# Recognition of a DUF2188 protein by an antibody Fv

The target is a DUF2188 domain-containing protein from Halodesulfovibrio, and its sequence may represent a single domain.

Target sequence: MQYHIHIKKMASGDYEVHKENCEWCPPQDQLLPVGEFPTAEEALKSAKKQFPEANGCHHCLPDHYKLR

The site consists mostly of two loops, Ile7 to Ser12 and Glu23 to Gln30, with adjoining strand residues such as Glu16, Leu31 and Leu32. It mixes charged, polar and nonpolar side chains.

Starting Fv: VH: QVQLPESGPRLVKPSETLSLTCSVSGESIEDNEFIGTWIRQHPGKGLEWIGNIFFKRFTRYSPSLKTRLTISIDTSKNQFYLRLNSATAADTAVYYCARSAVDSDDDIEDDKKKGVWGQGTTVTVSS VL: DIVMTQSPLSLPVTPGEPASISCRSSQSLVQHRGKSYLDWYLQKPGQSPQLLIYLASNRASGVPDRFSGSGSGTYFTLKISRVEAEDVGVYYCMQKGYVPRTFGQGTKVEIK

Binder residues are marked HC (heavy chain) or LC (light chain) and numbered sequentially along each chain; unmarked residues belong to the target. Every structure and binding outcome here is computed, and none is measured. Each mutant is compared with the parent, the best design so far.

## Mutant 1: glutamine in place of HC Phe54, phenylalanine in place of LC Arg101

HC Phe54, in CDR-H2, rests against Ile7, Asp29 and Gln30, while LC Arg101, in CDR-L3, forms a salt bridge with Asp29. Predicted binding is reduced, and the parent stays. The mutant cannot be placed reliably on the target. Losing either the nonpolar surface or the charge pair could be responsible.

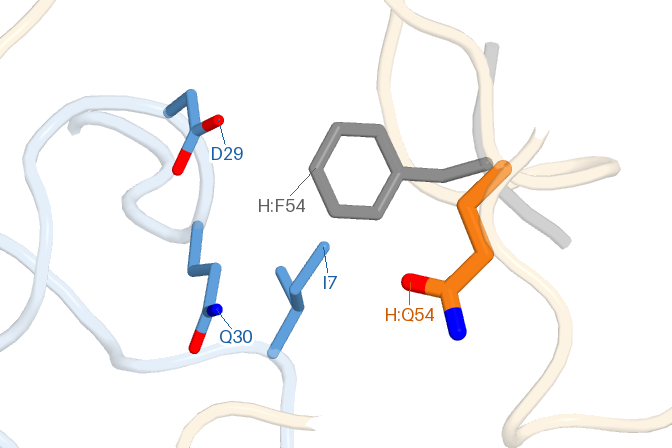
Glutamine (orange) in place of HC Phe54 (gray), overlaid on the parent's pose, with target residues Ile7, Asp29 and Gln30 (blue). Only one of the repeated predictions is pictured each time, with dashes for its possible hydrogen bonds; the discussion ignores those that don't recur across predictions.

## Mutant 2: leucine in place of LC Tyr37

LC Tyr37, in CDR-L1, lies against Pro27. The change is predicted to be advantageous, and the mutant becomes the parent. Leucine keeps that contact. Elsewhere, HC Asp103 gains a salt bridge with Lys8, although LC His32 loses its hydrogen bond to Glu16. A smaller nonpolar side chain may fit the proline ring more comfortably.

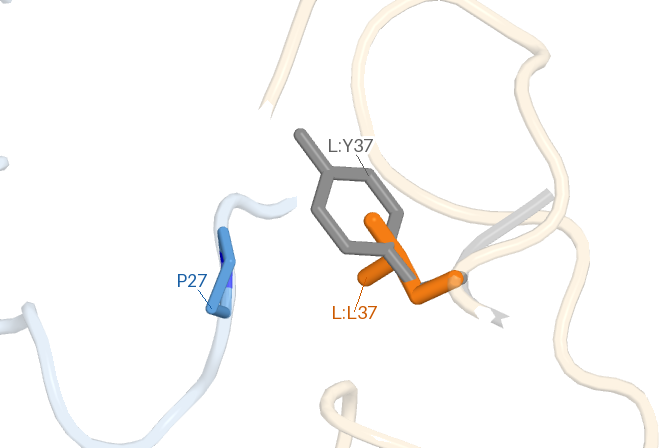
Leucine in place of LC Tyr37, with Pro27.

## Mutant 3: threonine in place of LC Arg33, isoleucine in place of LC Val99

LC Arg33, in CDR-L1, pairs with Glu16 and touches Met10 and Trp24. LC Val99, in CDR-L3, contacts Gln28 and Asp29, hydrogen-bonding to Gln28 through its backbone. Together the changes are predicted to be damaging, and both are dropped. No dependable pose emerges. Threonine cannot form the salt bridge, but isoleucine may also contribute.

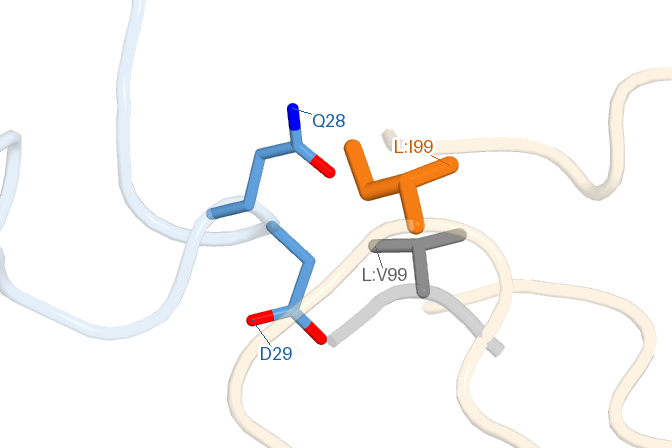
Isoleucine in place of LC Val99, with Gln28 and Asp29.

## Mutant 4: glycine in place of HC Ser104, leucine in place of LC Val99

HC Ser104, in CDR-H3, grazes Met10, and LC Val99 holds Gln28 and Asp29. Predicted binding is greatly improved, and both changes are carried forward. Glycine only brushes Lys8 and Met10, while leucine keeps the packing but loses the backbone hydrogen bond. HC Glu33 gains a salt bridge with Lys8 and a hydrogen bond to the Lys9 backbone. Glycine may let CDR-H3 settle differently, though neither change is tested alone.

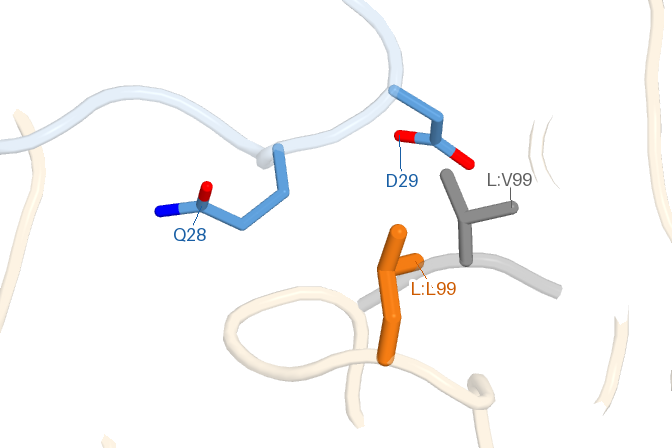
Leucine in place of LC Val99, with Gln28 and Asp29.

## Mutant 5: aspartate in place of HC Glu33, proline in place of HC Asp105

HC Glu33, in CDR-H1, engages Lys8 and Lys9. HC Asp105, in CDR-H3, contacts Met10 and hydrogen-bonds to the Ala11 backbone. Predicted binding is sharply reduced, so the parent remains. The pose becomes uncertain, perhaps because two holds on the same target loop are disturbed at once.

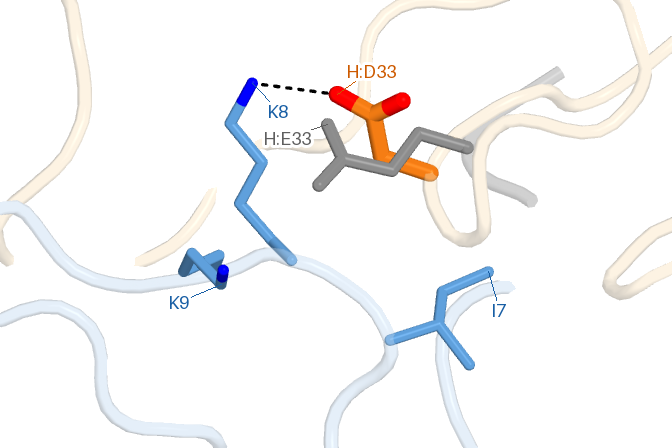
Aspartate in place of HC Glu33, with Ile7, Lys8 and Lys9.

## Mutant 6: arginine in place of LC Gln31, serine in place of LC Arg33

LC Gln31, in CDR-L1, skims Glu23, Trp24 and Cys25, while LC Arg33 pairs with Glu16. This combination is predicted to be highly damaging and is discarded. No trustworthy pose results. An arginine two positions away apparently does not replace the original, although either change may be at fault.

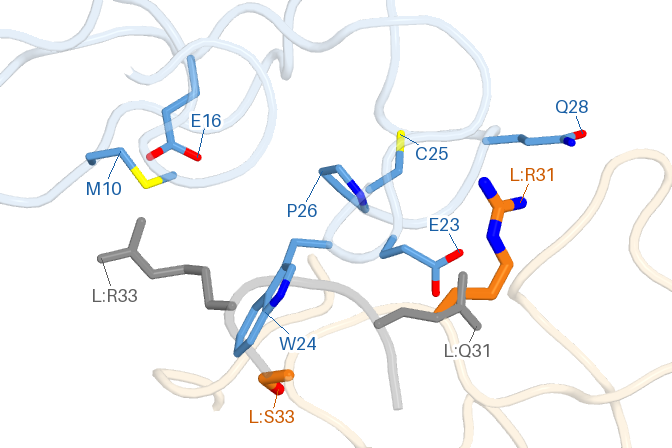
Arginine in place of LC Gln31 and serine in place of LC Arg33, with Met10, Glu16, Glu23 to Pro26 and Gln28.

## Mutant 7: proline in place of HC Asp105

HC Asp105 touches Met10 and bonds to the Ala11 backbone. On its own, the change greatly reduces predicted binding and is not kept. Proline makes no lasting target contact, and a new salt bridge from HC Asp107 to Lys8 does not compensate. Proline lacks a hydrogen-bonding side chain and restricts the backbone, either of which could explain the loss.

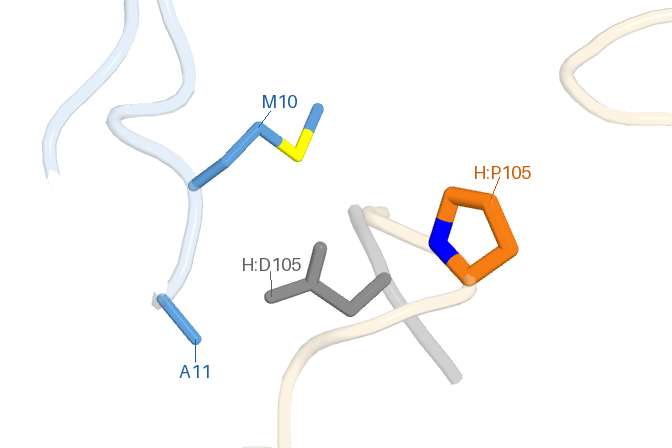
Proline in place of HC Asp105, with Met10 and Ala11.

## Mutant 8: tyrosine in place of LC Leu37

LC Leu37 sits against Pro27, and this change restores the starting residue. Predicted binding is reduced, so leucine stays. Tyrosine still touches Pro27, but HC Ile35 loses Ile7 and Gln30, and HC Phe54 loses Gln30. The larger ring may shift the interface, consistent with mutant 2.

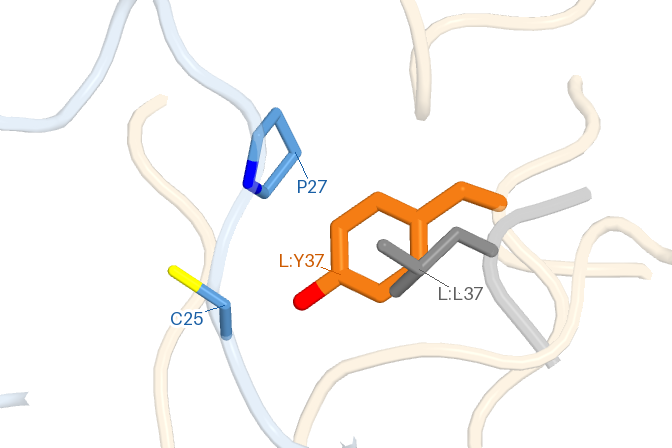
Tyrosine in place of LC Leu37, with Cys25 and Pro27.

## Mutant 9: leucine in place of HC Phe54, arginine in place of LC Gln31

HC Phe54 now covers Asp29 through Leu32, whereas LC Gln31 makes only glancing contacts. The pair is predicted to be damaging, leaving the parent in place. Leucine meets Ile7, Gln30 and Leu32, arginine bonds to the Cys25 backbone, and LC Arg33 loses Met10. Several other hydrogen bonds appear, so the contacts do not readily explain the decline.

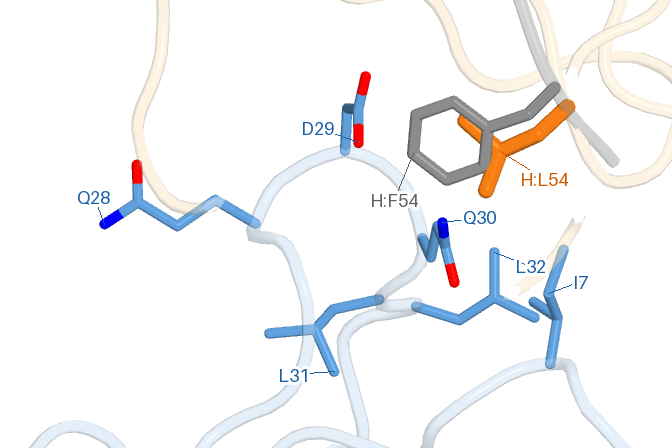
Leucine in place of HC Phe54, with Ile7 and Gln28 to Leu32.

## Mutant 10: aspartate in place of HC Glu33

HC Glu33 pairs with Lys8 and bonds to the Lys9 backbone. Predicted binding is reduced, and glutamate is retained. Aspartate merely grazes Ile7 and Lys8. It has the same charge but is one methylene shorter, probably too short for either bond.

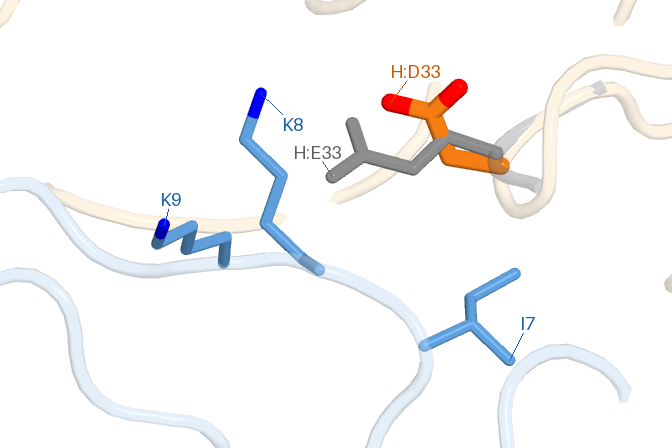
Aspartate in place of HC Glu33, with Ile7, Lys8 and Lys9.

## Mutant 11: leucine in place of HC Phe54, valine in place of LC Leu99

HC Phe54 spans Asp29 through Leu32, and LC Leu99 rests on Gln28 and Asp29. The changes are predicted to be advantageous, and this mutant becomes the parent. HC Leu54 packs against Ile7 and Leu32, and LC Val99 regains the backbone bond to Gln28. HC Asn52 and HC Arg60 gain hydrogen bonds to the Asp29 and Leu31 backbones, respectively. Smaller side chains may let this stretch seat better, but mutant 9 shows that HC Leu54 does not guarantee a gain.

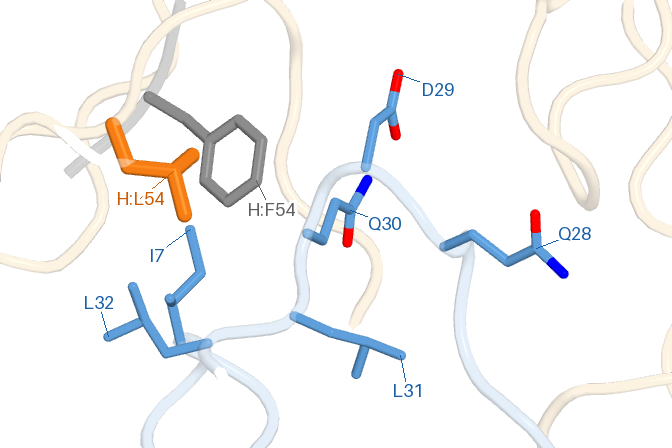
Leucine in place of HC Phe54, with Ile7 and Gln28 to Leu32.

## Mutant 12: leucine in place of LC Gly97

LC Gly97, in CDR-L3, shares a backbone-to-backbone hydrogen bond with Gln28. The change is predicted to be damaging and is dropped. That bond survives, but LC His32 loses its backbone bond to Cys25, and HC Trp49 loses contact with Asp29. The added bulk may displace neighboring loops.

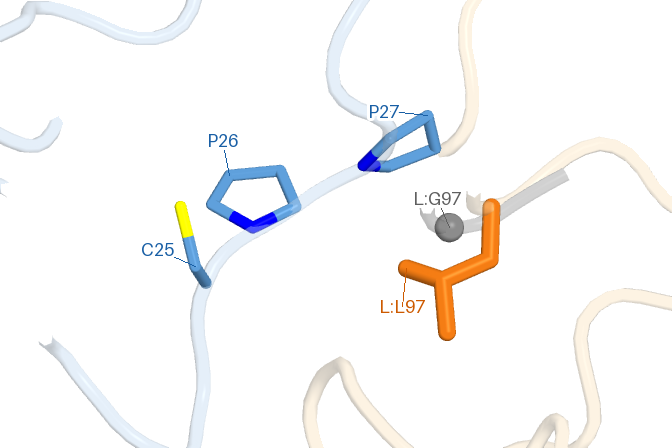
Leucine in place of LC Gly97, with Cys25, Pro26 and Pro27.

## Mutant 13: arginine in place of LC Gln31, glycine in place of LC His32

LC Gln31 is peripheral. LC His32, beside it, hydrogen-bonds to Glu16 and the Cys25 backbone and packs against Cys25 and Pro26. Predicted binding is reduced, and the parent stands. Arginine bonds to the Cys25 backbone, but glycine only skims Glu23 to Cys25. Losing the imidazole's contacts is a plausible cause, though it is not isolated.

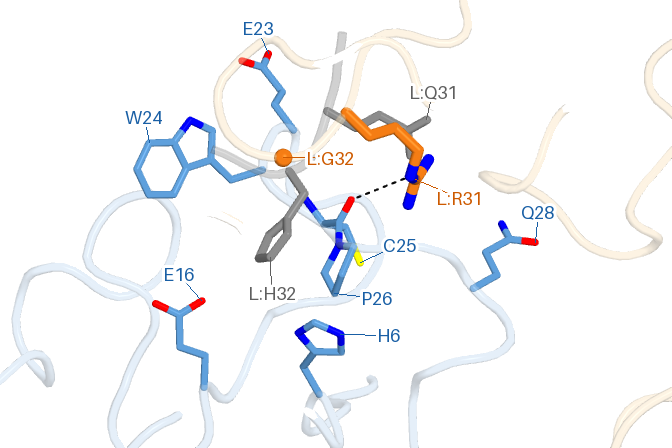
Arginine in place of LC Gln31 and glycine in place of LC His32, with His6, Glu16, Glu23 to Pro26 and Gln28.

## Mutant 14: lysine in place of HC Arg60, glycine in place of LC His32

HC Arg60, in CDR-H2, touches Asp29 and bonds to the Gln28 and Leu31 backbones, while LC His32 holds Glu16, Cys25 and Pro26. The pair is predicted to be strongly damaging, and neither change is kept. Lysine retains Asp29 and Leu31 but loses Gln28. Glycine trades the histidine's contacts for a backbone bond to Glu23. Both losses may contribute.

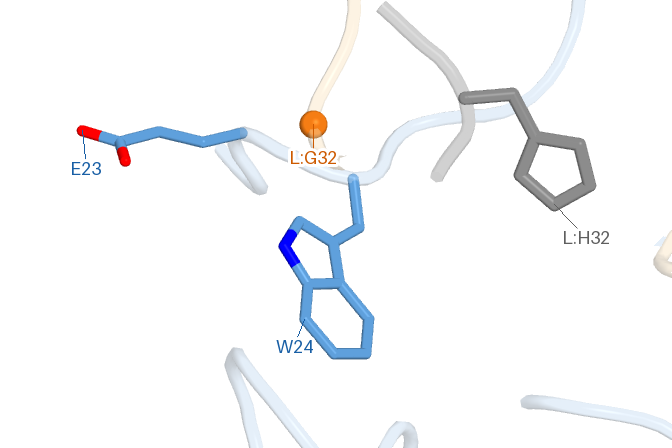
Glycine in place of LC His32, with Glu23 and Trp24 and the parent overlaid on the mutant's pose.

## Mutant 15: valine in place of LC Arg33, aspartate in place of LC Gly34

LC Arg33 engages Glu16, Met10 and Trp24, and its neighbor LC Gly34 brushes Trp24. Predicted binding is greatly reduced, so the parent is retained. Neither new residue keeps a stable contact, and LC His32 loses Pro26 and its Cys25 backbone bond. Making the loop more negative probably suits this acidic patch poorly.

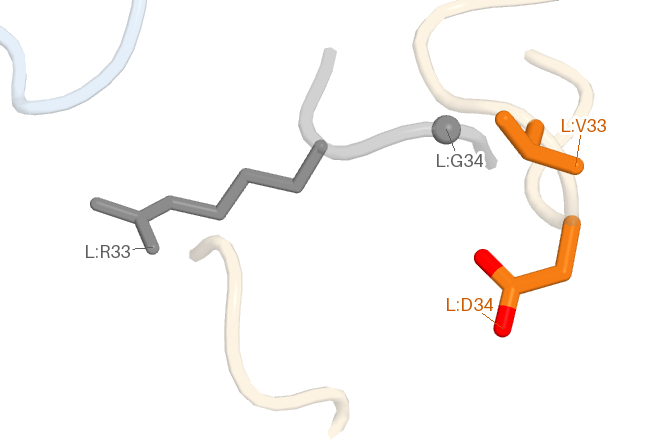
Valine in place of LC Arg33 and aspartate in place of LC Gly34, with the parent overlaid on the mutant's pose and no target residue near enough to draw.

## Mutant 16: lysine in place of HC Arg60, phenylalanine in place of LC Arg101

Both arginines contact Asp29: LC Arg101 forms a salt bridge, and HC Arg60 also bonds to the nearby backbone. The changes are predicted to be highly damaging and are discarded. Lysine bonds only to Gln28, while phenylalanine lies against Gln28 and Asp29 without pairing the charge. HC Asn52 also loses its bond to Asp29. The polar network around this aspartate appears to unravel.

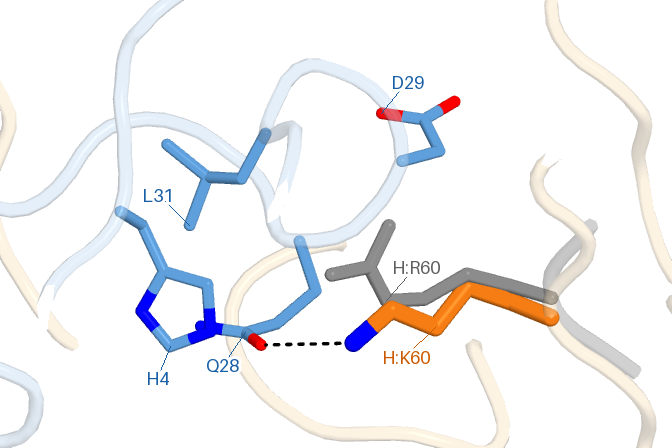
Lysine in place of HC Arg60, with His4, Gln28, Asp29 and Leu31.

## The resulting design

Mutant 11 is the best overall, with predicted binding greatly improved over the start and a moderately confident modelled interface. It differs from the starting Fv at HC Leu54, HC Gly104 and LC Leu37.

Final Fv: VH: QVQLPESGPRLVKPSETLSLTCSVSGESIEDNEFIGTWIRQHPGKGLEWIGNILFKRFTRYSPSLKTRLTISIDTSKNQFYLRLNSATAADTAVYYCARSAVDGDDDIEDDKKKGVWGQGTTVTVSS VL: DIVMTQSPLSLPVTPGEPASISCRSSQSLVQHRGKSLLDWYLQKPGQSPQLLIYLASNRASGVPDRFSGSGSGTYFTLKISRVEAEDVGVYYCMQKGYVPRTFGQGTKVEIK

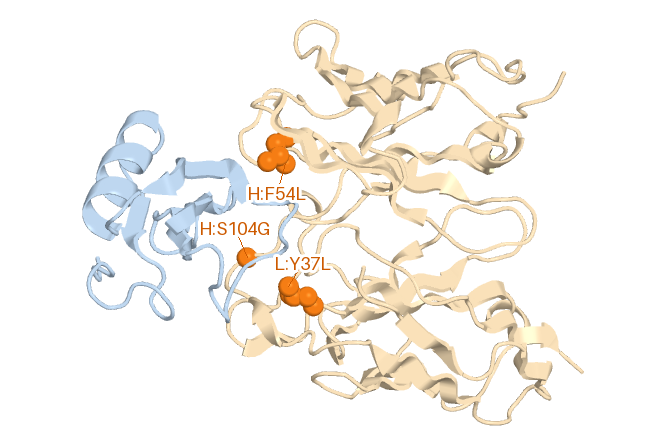
The final complex, with the target pale blue, the binder pale orange and side chains that differ from the start as orange spheres.

## What the target wants from a binder

Along Lys8 to Ala11, the predictions favor an acid with glutamate's reach at HC 33 and aspartate over proline at HC 105. Against Pro27, they favor leucine over tyrosine at LC 37, and beside Gln28, glycine over leucine at LC 97. Single changes support each of these preferences.

The remaining evidence comes from paired changes and is less certain. Glu16 and the Trp24 to Pro26 segment appear to suit LC His32 and LC Arg33, while Asp29 and its neighboring backbone suit HC Arg60 and LC Arg101. The best model also has a compact nonpolar HC Leu54 against Ile7 and Leu32, a flexible HC Gly104, and LC Val99 beside Gln28.

The predictions argue against shortening or neutralizing the side chains that meet the target's charges, and against adding bulk beside Pro27 and Gln28. Every mutant with arginine at LC 31 also fares worse, though it always carries a second change.